A tryptophan projects from a helix of the target, a bacterial NADPH-dependent FMN reductase-like domain-containing protein. Proline, valine and phenylalanine side chains join it in a nonpolar patch bordered by lysines and arginines.

The target sequence is: MKLMIIWGSTRQERKGGPVAYWVKSVAKRDKRFDKVDFVDLRELNLPFYDEPVDAFSIAKPEDYTSPEGQAWAERVIKSDAVILVTPEYNHGPPAVLKNALDYVGNPWIDKPVGLISYGGRVGGARAIEQLRSITIELGLINVANAIHFVRFSRTFESGEEPSEVSNESLQKMFSEIIRLHTAFSKP

The starting design, a 69-residue minibinder, is: SDEDDEDGDWSPEEEEEFAMQMMQLIEEAAAQYGVDLEGEDDNEEDQDLREDMRKAYEMLAEVLARRAQ

Here is the predicted structure of the unmutated complex.
């Protein structure tokens, strides 16, 4: 199956690159993915959505007025599943990630989505929960197990340690993506 | 609120711990898949995987270098 990975931030000093490339590198070793499409939203450089109609009203990529919208829609259509890698900005996802999701309508439907975040003490969990509402409305099928990279200092004496993220955590997310894709893509 | 964005309340220690955590994940993945991050005598599949892992590793090394300044 074909996996799309969206690196969901664009600002110059973004910290998510290691997370995004980690996901990419592990996915490329999983033979259940015959293609990995790595989307850096900075390189994609989508303008703000400006079509005259709602994206769910656009029947096919050729109906977009912009070449960027057509190309992005075609790229989404080619994917079977999506992973979002995102920071938390002001309790939500970055505006550029929301824009990329808003650009496309029907091609999102029935694709599994895995959610991976990074941030402070909650590891971007609030952005993840907003994305669940957004992705549900788009018809994406959420993997229940999200991955959160929590910042902490060992010199911080809270008495609690954040959940450890492992390569097994990511492989488990991949397995759930594959299971959901198989379940929803079969007649 | 205590919520941090990507740049918000990151202390120097928190940035270092994140970088070390990610470096460990990458090193463990490379070992699990038999990938030499130094890049010798590789097939095409290992070369592609090594490049992605090196990109992540170099970004983390840059974070650590900035903190040393």
């Amino acid at each position: 199956m074909k996996l799309m990975i969206i690196w969901g931030s664009t600002r110059q000093e973004r910290k998510g690159g290691p997370v995004a490339y980690w996901v990419k590198s592990v996915a490329k070793r999983d033979k259940r993915f015959d293609k990995v499409d790595f989307v850096d939203l900075r390189e994609l450089n989508l303008p703000f959505y400006d079509e005259p109609v709602d994206a769910f009203s656009i029947a096919k990529p050729e109906d977009y007025t912009s070449p960027e919208g057509q190309a992005w829609a075609e790229r989404v259509i080619k994917s079977d599943a999506v992973i979002l890698v995102t920071p938390e900005y002001n309790h939500g996802p970055p505006a550029v990630l929301k824009n990329a999701l808003d650009y496309v309508g029907n091609p999102w439907i029935d694709k599994p989505v895995g959610l991976i975040s990074y941030g402070g003490r909650v590891g971007g969990a609030r952005a993840i929960e907003q994305l669940r509402s957004i992705t549900i409305e788009l018809g994406l099928i959420n993997v229940a197990n999200a991955i959160h990279f929590v910042r902490f200092s060992r010199t911080f004496e809270s008495g609690e340690e954040p959940s450890e993220v492992s390569n097994e955590s990511l492989q488990k997310m991949f397995s759930e993506i594959i299971r959901l894709h198989t379940a929803f893509s079969k007649p | 609120s205590d919520e941090d964005d990507e740049d918000g309340d990151w202390s120097p220690e928190e940035e270092e711990e994140f970088a070390m955590q990610m470096m460990q994940l990458i090193e463990e993945a490379a070992a699990q898949y038999g990938v030499d991050l130094e890049g010798e005598d590789d097939n095409e599949e290992d070369q592609d995987l090594r490049e992605d892992m090196r990109k992540a590793y170099e970004m983390l090394a840059e974070v650590l270098a900035r903190r040393a300044q």

The binder has an acidic leading loop and two helices. The first helix covers that tryptophan, Trp22, along with target Val19 and Phe149, while the second follows the target helix from Gly17 to Arg29. All structures and binding effects here come from computation rather than experiment.

The first candidate is D4S/L25I/D48E. Binder Leu25 rests on target Trp22, Phe149, Val165 and Ser166, whereas both aspartates only graze the target. The modelled interface improves, making this the running best. Ile25 keeps the Trp22 and Val165 contacts, and Glu48 forms a salt bridge with target Lys28. Glutamate's longer reach may help, although no substitution is tested alone.

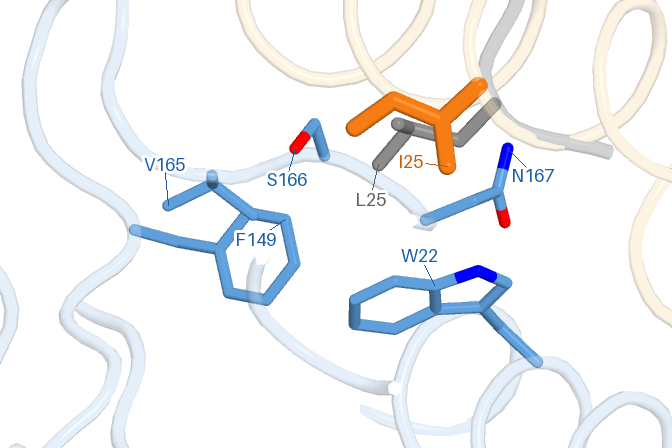
L25I is shown with the old side chain in gray, the new one in orange, and target residues, including Trp22, Phe149 and Val165, in blue. These views use one predicted model apiece and draw its polar contacts as dashes; some don't hold up in repeat predictions, and the text doesn't count them.

L49M/M53L alters the second helix, where Leu49 lies against target Lys28 and Arg29, and Met53 against Ser25. The result is a better predicted binder, and both substitutions are carried forward. Both new residues touch target Ser25, Met49 retains Arg29, and binder Asp46 regains a salt bridge to that arginine. The exchanged side chains may simply fit the target helix more comfortably.

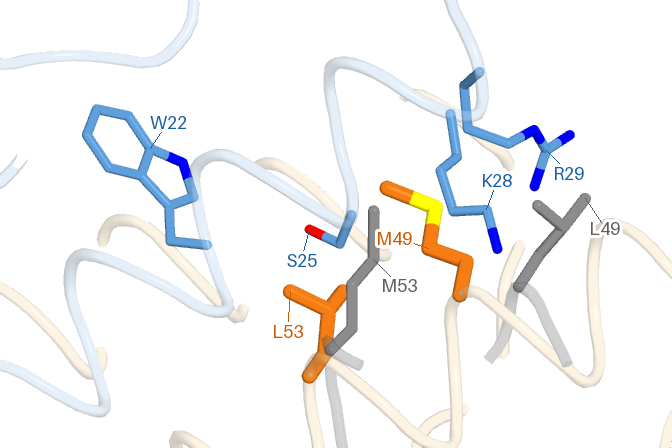
L49M and M53L are shown with target Trp22, Ser25, Lys28 and Arg29.

E3N/S4W/I25Q changes two loop residues that lack steady contacts, together with Ile25 on target Trp22 and Val165. The modelled interface deteriorates sharply. Binder Asn3 and Trp4 gain contacts, and Gln25 adds a hydrogen bond to target Asn167 but loses Val165. Placing a polar amide on the nonpolar patch plausibly costs more than these additions return.

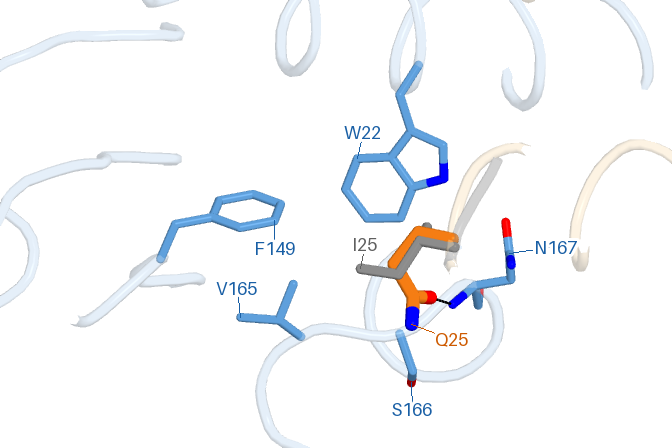
I25Q is shown among target Trp22, Val165, Ser166 and Asn167.

E15R/E17R/D52S removes three acids: Glu15 pairs with target Lys15, Glu17 hydrogen-bonds to Ser153, and Asp52 pairs with Lys24. By the model, this candidate is less likely to bind than the running best. Arg15 puts a positive charge beside target Lys15, Arg17 lies on Phe152, and Ser52 keeps only Ser25. Repulsion and lost salt bridges could both contribute.

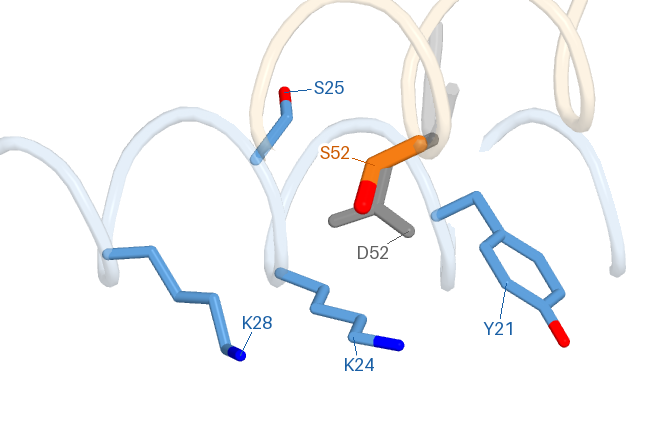
D52S is shown with target Tyr21, Lys24 and Ser25.

In D9E/M49L/D52G, Asp9 has no steady partner, Met49 touches target Ser25 and Arg29, and Asp52 touches Tyr21, Lys24 and Ser25. This is a far poorer predicted binder. Leu49 loses target Arg29, and Gly52 cannot pair with Lys24. Both replacements of Asp52 accompany setbacks, suggesting that its salt bridge matters, and glycine may also loosen the helix.

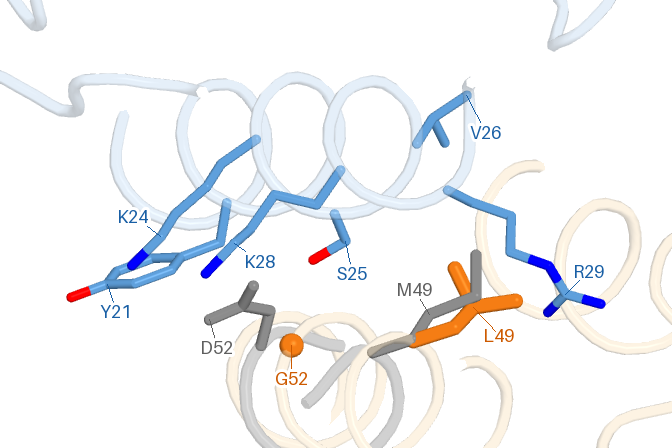
D52G and M49L appear beside target Tyr21, Lys24, Ser25 and Arg29.

E3Y/E14Y replaces Glu3, which has no steady contact, and Glu14, which forms a salt bridge with target Arg151. The modelled interface is about as good as before, so the running best stands. Tyr3 stays free, while Tyr14 lies against target Arg151 and hydrogen-bonds to the backbone of Gly119 and Phe149. Binder Glu17 takes over the salt bridge, which may offset the loss.

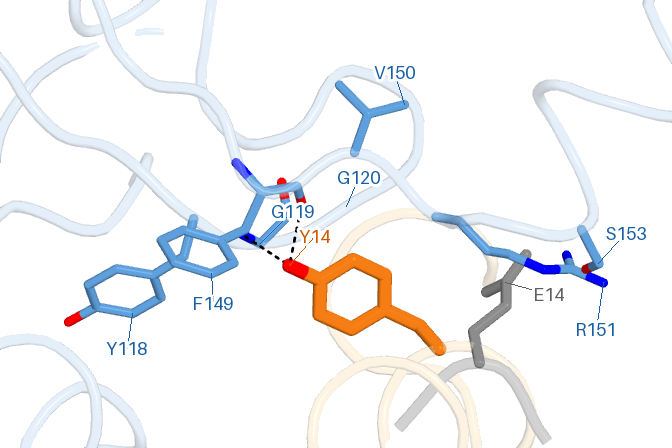
E14Y is shown with target Gly119, Phe149 and Arg151.

I25T/A29M changes Ile25, on target Trp22 and Val165, and Ala29, which just brushes Val26 and Asn167. The candidate is much less likely to bind, by the model. It cannot be placed reliably on the target, so there are no contacts to interpret. Threonine may offer too little nonpolar surface, or methionine may crowd the site.

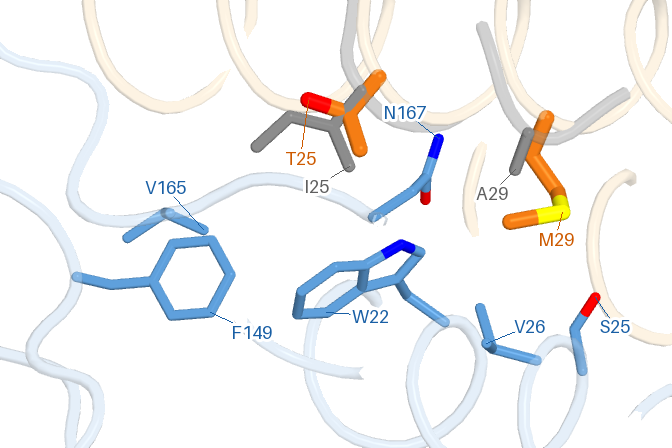
I25T and A29M are shown with target Trp22, Val26, Val165 and Asn167.

E14Q/M22W/L60Y neutralizes the partner of target Arg151 and enlarges two nonpolar residues. Binder Met22 sits among target Pro18, Val19, Trp22 and Phe149, and Leu60 touches Pro18. The modelled interface deteriorates greatly. The new rings keep those neighbours, but the binder shifts, its Phe18 leaves target Val19, and Gln14 makes no salt bridge. Excess bulk is a likely cause.

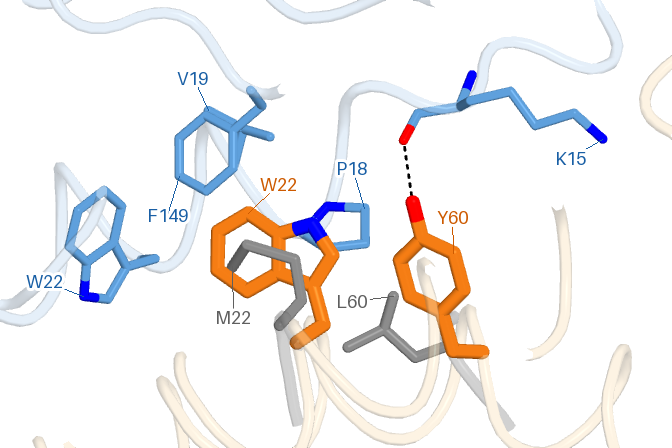
M22W and L60Y appear with target Pro18, Val19, Trp22 and Phe149.

E14R/E45D reverses the charge facing target Arg151 and shortens Glu45, which rests on target Arg29. Predicted binding is essentially unchanged, and neither substitution is kept. Asp45 still touches Arg29, while Arg14, like the earlier tyrosine, hydrogen-bonds to the target backbone at Gly119 and Phe149. Other contacts can apparently stand in for the Glu14 salt bridge.

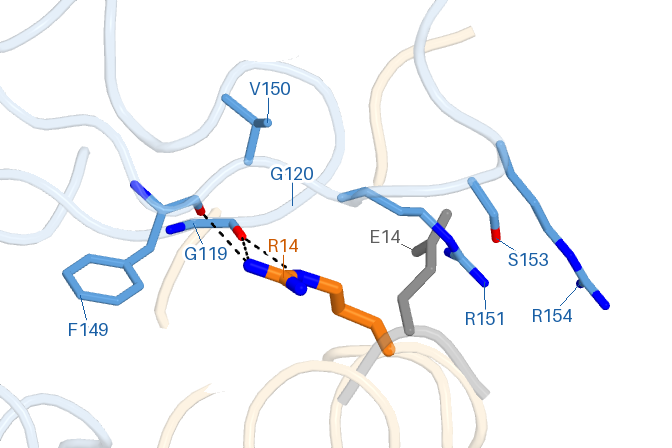
E14R is shown beside target Gly119, Gly120, Phe149 and Arg151.

E6S/E17A/Q32R replaces Glu17, hydrogen-bonded to target Ser153, and two residues with only glancing contacts. The candidate is neither a better nor a poorer predicted binder, and is set aside. Ala17 gives up Ser153, Ser6 makes a backbone hydrogen bond with target Glu88, and Arg32 pairs with target Glu168. These peripheral changes may cancel, or may each count for little.

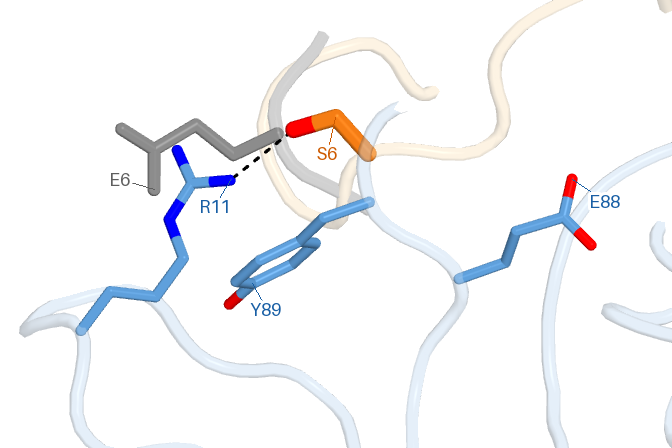
E6S is shown with target Arg11, Glu88 and Tyr89.

D9E/I25P/M49L revisits the unengaged Asp9, Ile25 on target Trp22 and Val165, and Met49 on target Ser25 and Arg29. A far poorer predicted binder results. Pro25 loses Val165, Leu49 trades Ser25 for Lys28, and binder Tyr33 and Asp46 lose polar links to the target. Proline lacks a backbone amide hydrogen and probably strains the first helix, though Leu49 may share the blame.

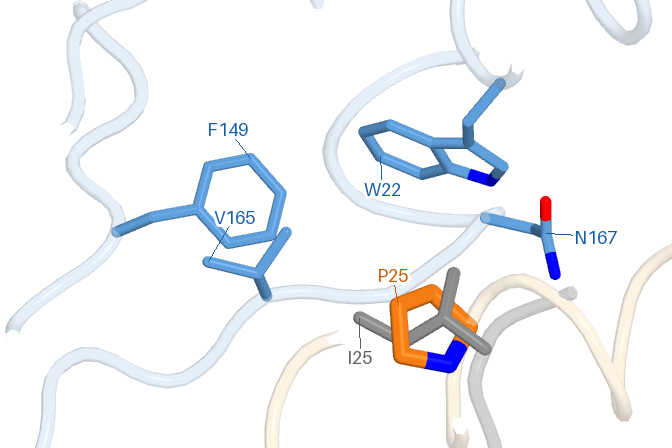
I25P appears among target Trp22, Phe149, Val165 and Asn167.

In D9E/E15L/Q32K, only Glu15 starts with a firm contact, its salt bridge to target Lys15. The modelled interface holds level, and the running best remains. Leu15 still lies along the lysine, while Glu9 and Lys32 find no steady partner. This salt bridge seems dispensable, and D9E looks an unlikely cause of the earlier setbacks.

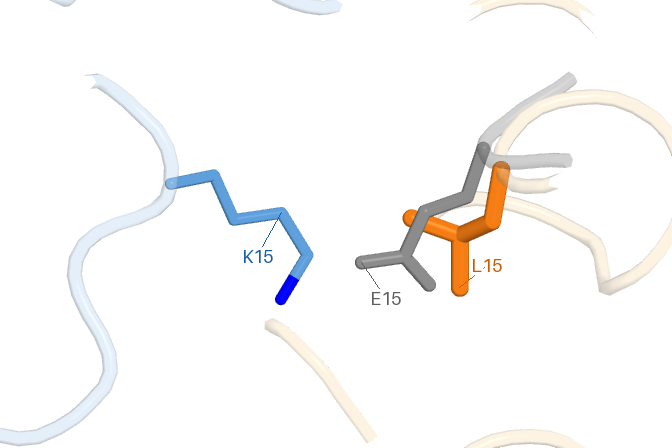
E15L is shown next to target Lys15.

F18Y/L53H/A56Q adds polar groups where Phe18 meets target Val19 and Phe149, Leu53 meets Ser25, and Ala56 meets Pro18. By the model, binding becomes far less likely. No dependable bound arrangement emerges, so the cause is uncertain, but burying polar groups without hydrogen-bond partners would be costly.

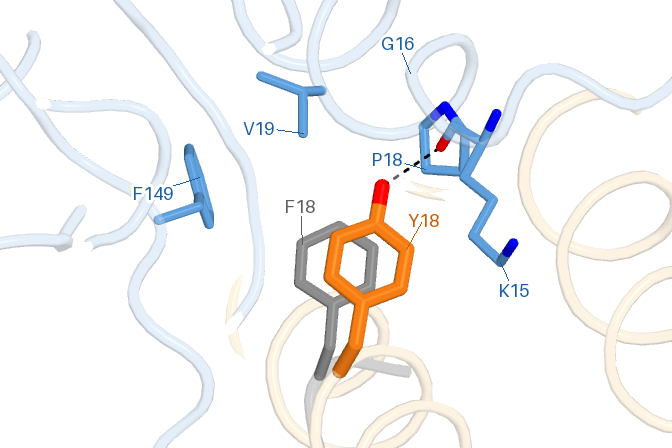
F18Y is shown with target Pro18, Val19 and Phe149.

W10V/Y33R/K55W changes Trp10 on target Gly119, Lys55 on target Tyr21, and Tyr33, which lies on target Arg29 and hydrogen-bonds to Gln171. This candidate is a much poorer predicted binder, and the model finds no convincing placement for it. Losing two aromatic contacts could be responsible, as could repulsion between Arg33 and target Arg29.

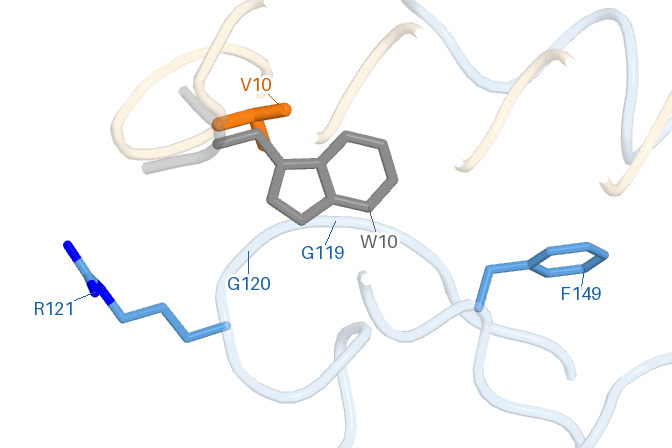
W10V, laid onto the earlier design's pose, is shown with target Gly119, Gly120, Arg121 and Phe149.

M20Y/A56G/A61E alters Ala56, which touches target Pro18, and two helical residues without steady target contacts. The modelled interface improves, and this becomes the running best. Tyr20 and Glu61 do not engage the target, and Gly56 only skims Pro18 and Tyr21. The contacts do not explain the gain.

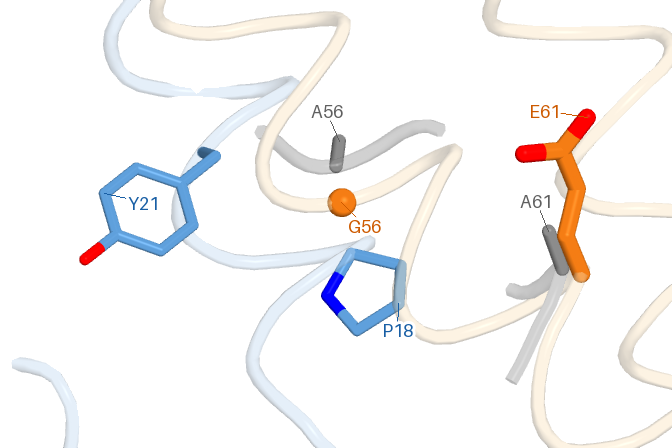
A56G and A61E are shown with target Pro18 and Tyr21.

F18D/Y20F/Q21F replaces Phe18 on target Val19 and Phe149, the unengaged Tyr20, and Gln21 on target Phe152. The candidate is less likely to bind, by the model. Phe20 stays free and Phe21 adds target Val165, but Asp18 contacts Arg151 and the Phe152 backbone instead of the nonpolar patch. Losing the ring from that patch probably outweighs the additions.

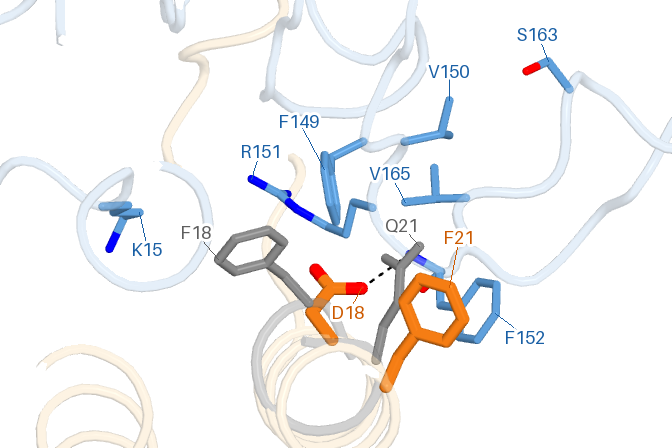
Q21F and F18D appear with target Phe149, Arg151, Phe152 and Val165.

M22Y/E45V changes Met22, in the middle of the nonpolar patch, and Glu45, now paired with target Arg29. The modelled interface deteriorates. Binder Tyr22 misses target Trp22, Val45 cannot form the salt bridge, and binder Phe18 loses Val19 and Phe149. As with tryptophan, a ring at position 22 seems to displace Phe18, although the lost charge may also matter.

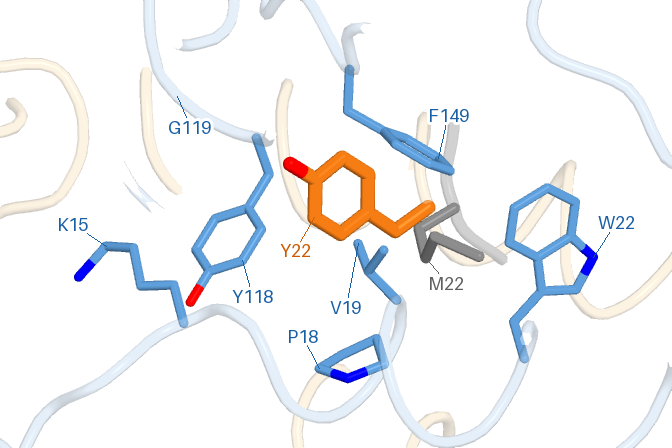
M22Y is shown among target Pro18, Val19, Trp22 and Phe149.

E16F/Y20S/Q24F changes three residues of the first helix, none in steady contact with the target. It gives a poorer predicted binder. The new side chains also stay clear, yet binder Phe18 loses target Phe149. The effect is presumably indirect, perhaps acting through the stability or position of the helix.

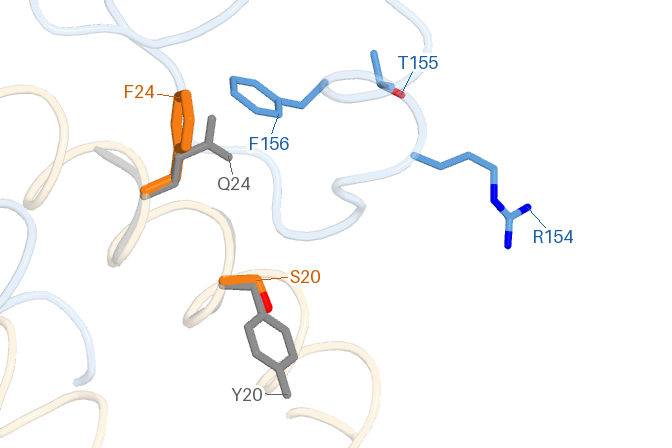
Q24F and Y20S are shown with target Arg154, Thr155 and Phe156.

The best design overall carries D4S/M20Y/L25I/D48E/L49M/M53L/A56G/A61E. It is a far better predicted binder than the start, and its interface is modelled with confidence.

Its sequence is: SDESDEDGDWSPEEEEEFAYQMMQIIEEAAAQYGVDLEGEDDNEEDQEMREDLRKGYEMLEEVLARRAQ

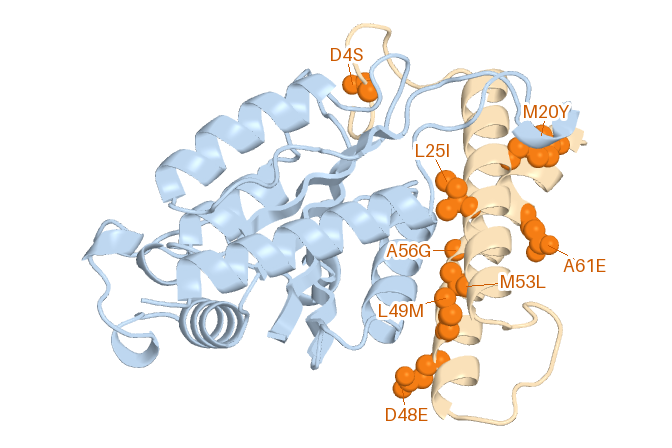
The final complex is shown with the target in pale blue, the binder in pale orange, and side chains that differ from the start as orange spheres.

Against this target, the predictions favor a nonpolar stripe of binder Phe18, Met22 and Ile25 over target Pro18, Val19, Trp22, Phe149 and Val165: a plain aromatic ring, a flexible chain and a branched aliphatic one. Binder Met49, Leu53, Met59 and Leu60 extend the packing along the target helix, with Trp10 and Tyr33 at the flanks. They also favor acids facing the basic rim, with binder Asp52 at target Lys24, Glu48 at Lys28, and Glu45 and Asp46 at Arg29. Binder positions 14, 17 and 32 appear more permissive, and position 15 accepts leucine.

The predictions disfavor polar residues at binder positions 18 and 25, proline at 25, bulky rings at 22, loss of the acid at 52, and arginine facing target Lys15 or Arg29. Because every candidate combines substitutions, these preferences are inferences, best supported where several replacements at one position agree.